Researcher: The target is a ferredoxin from Streptomyces, possibly a single domain of it: MIPHDVLAVLALPCFSDLSADQVRGAVCVWGDERLTADSAVDLGEQAGPEGHWWPRSCRQHAAERAHRGLFEHAPSCEQCTDAAERCEASLVLYRLVREGRR

The starting design is a helical minibinder of 93 residues: HLEIMIEEAIEFLESLKKSKSMSKDNLRQINKMLNRLIKAAEGNESIKMMLIDMLVDLDEFYDNIEEASIEEFIELLESFMEELEEILEMLRN

How does it sit on the target?

Modeller: The prediction cannot place it with confidence. All structures and binding outcomes here are computational estimates, and none has been measured.

Researcher: The first step puts tyrosine in place of Asp59, on the binder's third helix, where no contacts can be assigned. What happens?

Modeller: Predicted binding is weaker. The placement remains uncertain, so contacts offer no explanation. The starting design remains the parent sequence, the best so far, against which each step is compared.

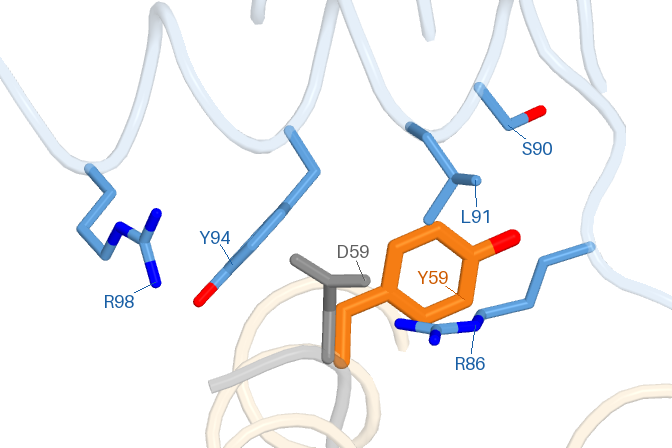
Tyrosine in place of binder Asp59, with target Arg86, Tyr94 and Arg98; in close-ups the old side chain is gray, the new one orange and target residues blue. In every panel, a dashed line is a polar contact in that particular model; only those that persist from model to model count as bonds in the text.

Researcher: What about phenylalanine in place of Ile52 together with leucine in place of Asp59, both on that helix and without known partners?

Modeller: The pair underperforms in silico and is dropped. There is still no reliable arrangement, and neither substitution can be blamed individually.

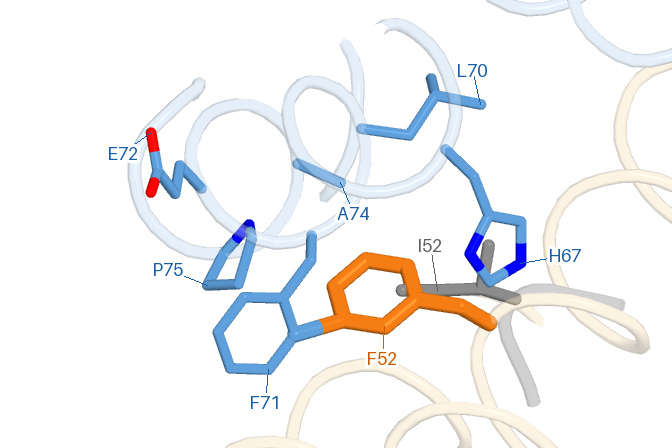
Phenylalanine in place of binder Ile52, with target His67, Leu70 and Phe71.

Researcher: And glutamate in place of Val56, another third-helix residue with no assigned contacts?

Modeller: The calculation disfavors it, so valine stays. With the complex unresolved, the reason is unclear.

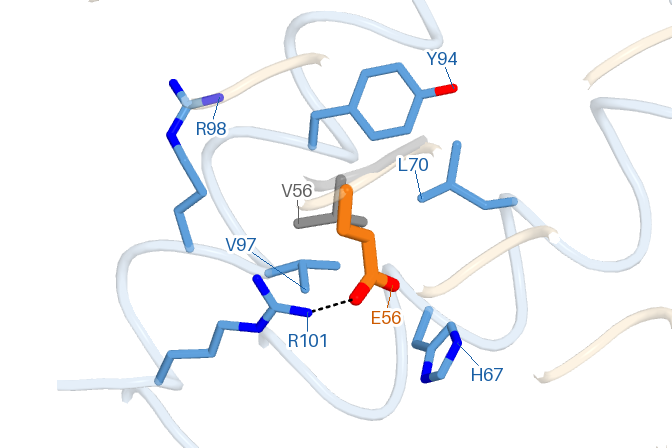
Glutamate in place of binder Val56, with target Val97, Arg98 and Arg101.

Researcher: On the second helix, Lys32 has no defined partner either. What does arginine in place of Lys32 do?

Modeller: Predicted binding is far stronger, and the binder now has a credible position. Arg32 rests against target Thr81 and Asp82 and hydrogen-bonds to the backbone of Ala83 and Ala84. Its guanidinium group can donate hydrogen bonds in several directions, which probably suits this loop's carbonyls better than lysine's amine. This becomes the parent sequence.

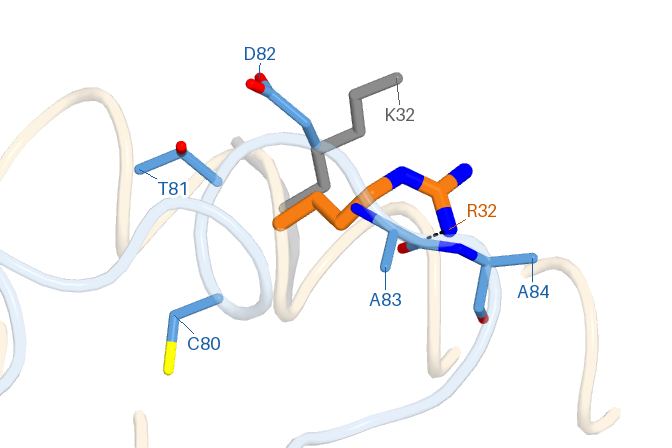
Arginine in place of binder Lys32, with target Thr81, Asp82, Ala83 and Ala84.

Researcher: Given those contacts from target Thr81 to Ala84, how does glutamine in place of Arg32 fare?

Modeller: It is predicted to diminish binding greatly. Gln32 bonds to the backbone of Thr81 and Asp82 instead and leans on Ala84. Binder Arg28 also leaves target Glu85, and binder Asn31 loses its hydrogen bond to target Tyr94. Since lysine has the charge and glutamine can donate hydrogen bonds, arginine's combination of reach, charge and shape seems to matter. It stays.

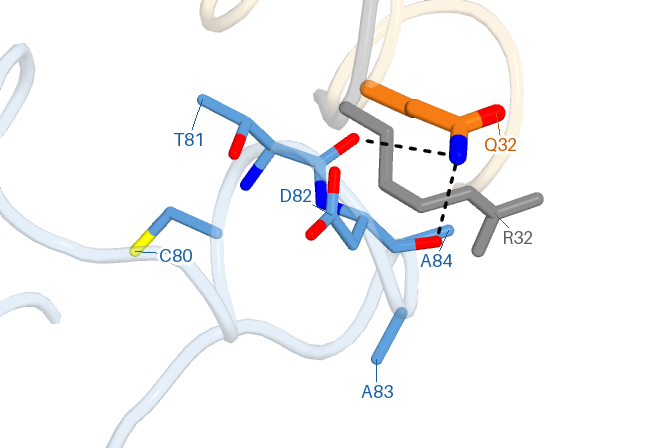
Glutamine in place of binder Arg32, with target Thr81, Asp82, Ala83 and Ala84.

Researcher: Binder Ile52 now nestles against target His67, Leu70 and Phe71. What about valine in place of Ile52?

Modeller: That underperforms by a wide margin and is set aside. Valine touches the same residues, while binder Arg32 loses its bond to the target's Ala84 backbone. A smaller side chain may shift how the binder sits, though the local contacts do not explain the result.

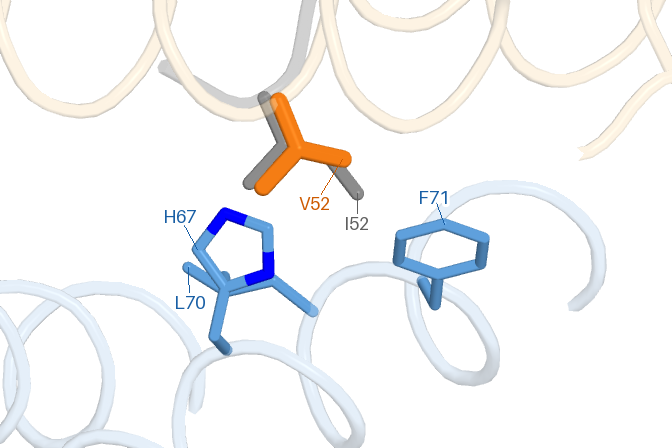
Valine in place of binder Ile52, with target His67, Leu70 and Phe71.

Researcher: And valine in place of Ile38, which meets target Ala74 from the second helix?

Modeller: Predicted binding is essentially unchanged. Val38 touches both Ala74 and Pro75, so either branched side chain appears to suit this nonpolar patch. The parent sequence keeps isoleucine.

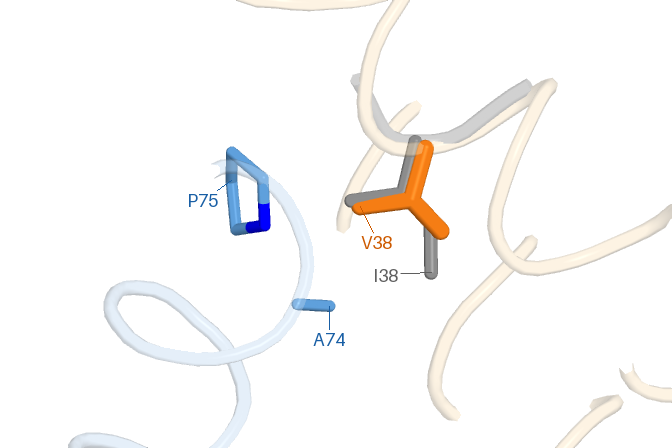
Valine in place of binder Ile38, with target Ala74 and Pro75.

Researcher: Tyr62, on the third helix, lies against target Arg86. What follows from alanine in place of Tyr62?

Modeller: The calculation strongly disfavors it, and the binder can no longer be placed reliably. An aromatic ring offers arginine a broad face and possibly a cation-pi interaction, which a methyl group cannot supply. Tyrosine is retained.

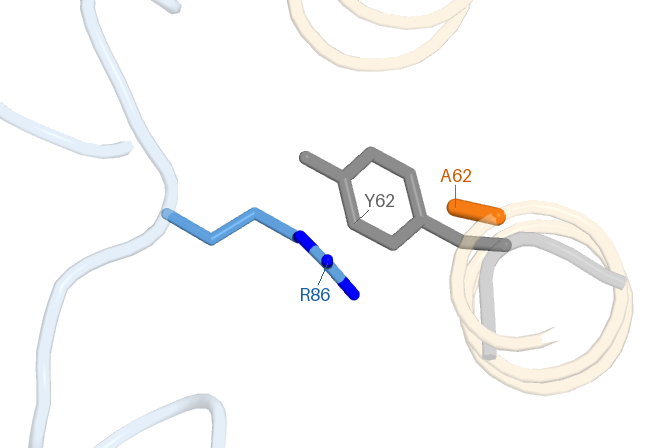
Alanine in place of binder Tyr62, with target Arg86.

Researcher: Met49, earlier in that helix, touches target His67 and Phe71. How does glutamine in place of Met49 compare?

Modeller: The two are about level in silico. Gln49 keeps Phe71 but gives up His67, suggesting that this contact with histidine is dispensable. The parent sequence is unchanged.

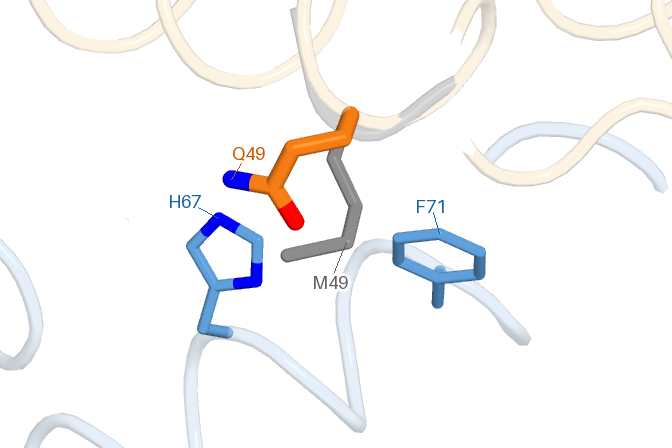
Glutamine in place of binder Met49, with target His67 and Phe71.

Researcher: Binder Asp59 forms salt bridges with target Arg86 and Arg98, and sits against Tyr94 and Arg98. What about glutamate in place of Asp59?

Modeller: Predicted binding is much weaker. Glu59 holds Arg86 and Tyr94 but loses Arg98. The second helix rearranges too: binder Arg28 and Asn35 find new backbone hydrogen bonds, while Asn31 parts from target Arg86 and Tyr94. Aspartate, which stays, probably has the length to put its charge between both arginines. Tyrosine and leucine, tried earlier, lack that charge altogether.

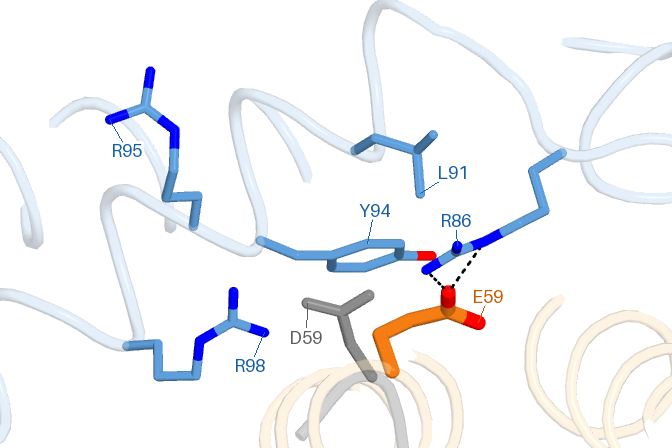
Glutamate in place of binder Asp59, with target Arg86, Tyr94 and Arg98.

Researcher: Next comes phenylalanine in place of Ile52 with alanine in place of Leu55. Ile52 contacts target His67, Leu70 and Phe71, and Leu55 contacts Tyr94. What is the result?

Modeller: Together they are predicted to diminish binding sharply, and the complex becomes uncertain again. The ring may crowd its site, or alanine may leave Tyr94 uncovered, but the effects cannot be separated. Neither is carried forward.

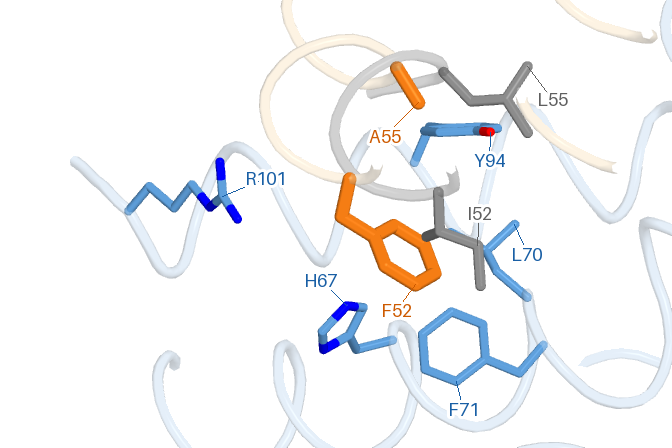
Phenylalanine in place of binder Ile52 and alanine in place of Leu55, with target His67, Leu70, Phe71 and Tyr94.

Researcher: Glu42, in the loop between the second and third helices, touches target Pro75. And aspartate in place of Glu42?

Modeller: The calculation has no real preference. Asp42 also reaches Pro75, so the acid's length seems unimportant here. Glutamate remains.

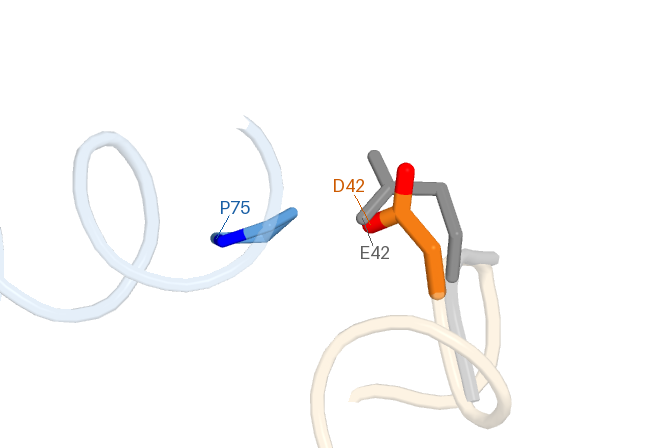
Aspartate in place of binder Glu42, with target Pro75.

Researcher: What about aspartate in place of Glu45 plus serine in place of Met49? Both third-helix residues meet target Phe71, and Met49 also meets His67.

Modeller: This pair outperforms in silico and enters the parent sequence. Both new residues still touch Phe71, while position 49 loses His67. Shorter side chains might let the helix settle more comfortably, but the contacts show no clear cause, and neither substitution can take the credit alone.

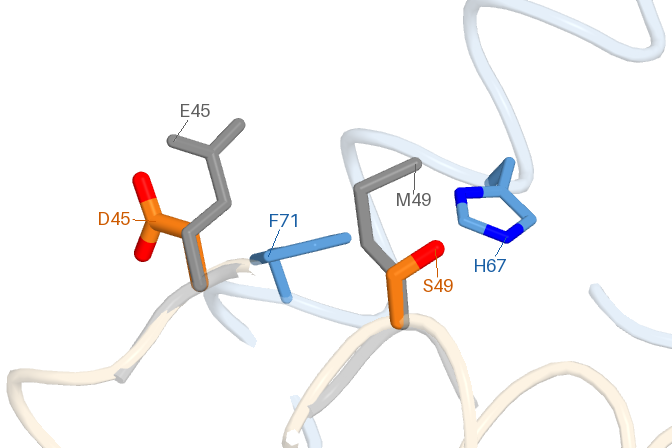
Aspartate in place of binder Glu45 and serine in place of Met49, with target His67 and Phe71.

Researcher: Arg28, on the second helix, hydrogen-bonds to the backbone of target Ala84 and lies along Glu85. What does leucine in place of Arg28 do?

Modeller: Predicted binding is weaker. Leu28 touches Arg86 instead. Binder Asn31 loses target Arg86 and Tyr94, and Arg32 loses its bond to Ala84. New salt bridges, from binder Arg36 to target Asp82 and binder Asp63 to target Arg86, apparently do not compensate. Leucine's side chain cannot hydrogen-bond to the loop, which may loosen the surrounding network. Arginine is kept.

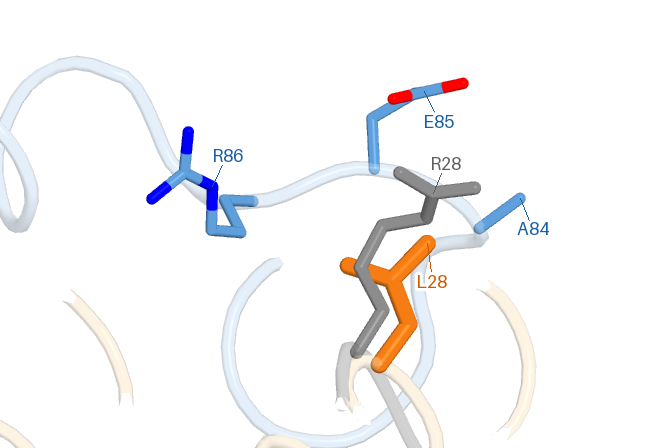
Leucine in place of binder Arg28, with target Ala84, Glu85 and Arg86.

Researcher: Asp53, on the third helix, hydrogen-bonds to target His67. How about asparagine in place of Asp53?

Modeller: It performs about equally in silico. Asn53 preserves the hydrogen bond, so the negative charge appears unnecessary. The parent sequence keeps aspartate.

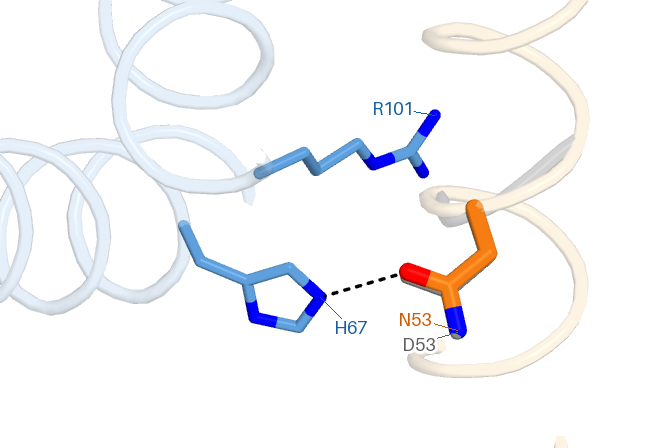
Asparagine in place of binder Asp53, with target His67 and Arg101.

Researcher: Ile52 still sits against target His67, Leu70 and Phe71. With Asp45 and Ser49 present, what does valine in place of Ile52 do?

Modeller: This time it is predicted to boost binding, and it is adopted. Valine has the same partners, but salt bridges form from binder Asp45 to target Arg68 and from binder Arg36 to target Asp82. Binder Asn35 trades Thr81 for Ala74, Ile38 leaves Pro75, and Lys48 loses a bond to the Phe71 backbone. The parent sequence differs from the earlier attempt only at positions 45 and 49, so valine may allow a better seating only once nearby side chains are shorter.

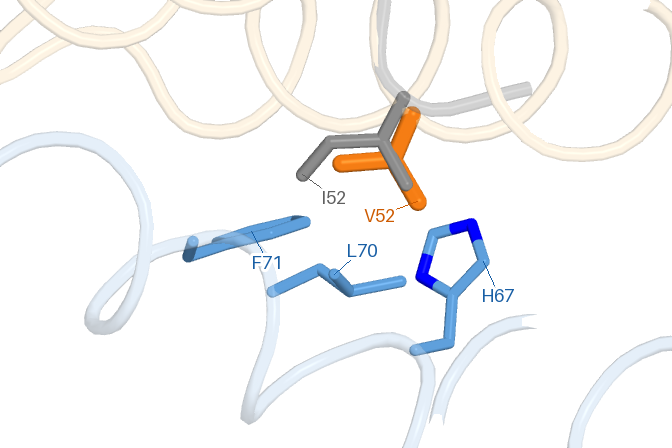
Valine in place of binder Ile52, with target His67, Leu70 and Phe71.

Researcher: Which design is best overall?

Modeller: The one carrying Arg32, Asp45, Ser49 and Val52, with a confidently modelled interface and far stronger predicted binding than the start: HLEIMIEEAIEFLESLKKSKSMSKDNLRQINRMLNRLIKAAEGNDSIKSMLVDMLVDLDEFYDNIEEASIEEFIELLESFMEELEEILEMLRN

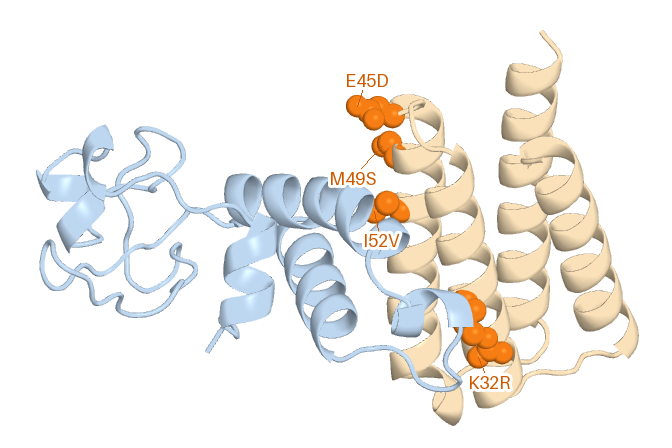
The final complex, with the target pale blue, the binder pale orange and side chains that differ from the start as orange spheres.

Researcher: What does this target want from a binder?

Modeller: The predictions favor arginines at binder positions 28 and 32, hydrogen-bonding to the target's loop backbone at Ala83 and Ala84. They favor a short acid at 59, between target Arg86 and Arg98, and an aromatic ring at 62 against Arg86. In the model, binder Leu55 and Val56 add nonpolar contact around target Tyr94 and Val97, while Asp57 and Asp63 pair with Arg101 and Arg98.

Around target Phe71, the calculation prefers compact side chains as a set: Asp45, Ser49 and Val52. Positions 38, 42 and 53 tolerate the conservative substitutions tried. The predictions argue against giving up either arginine, lengthening or neutralizing Asp59, removing the ring at 62, or shrinking position 52 while Glu45 and Met49 remain. Glutamate at 56 and both pairs containing phenylalanine at 52 are also disfavored, though for less certain reasons.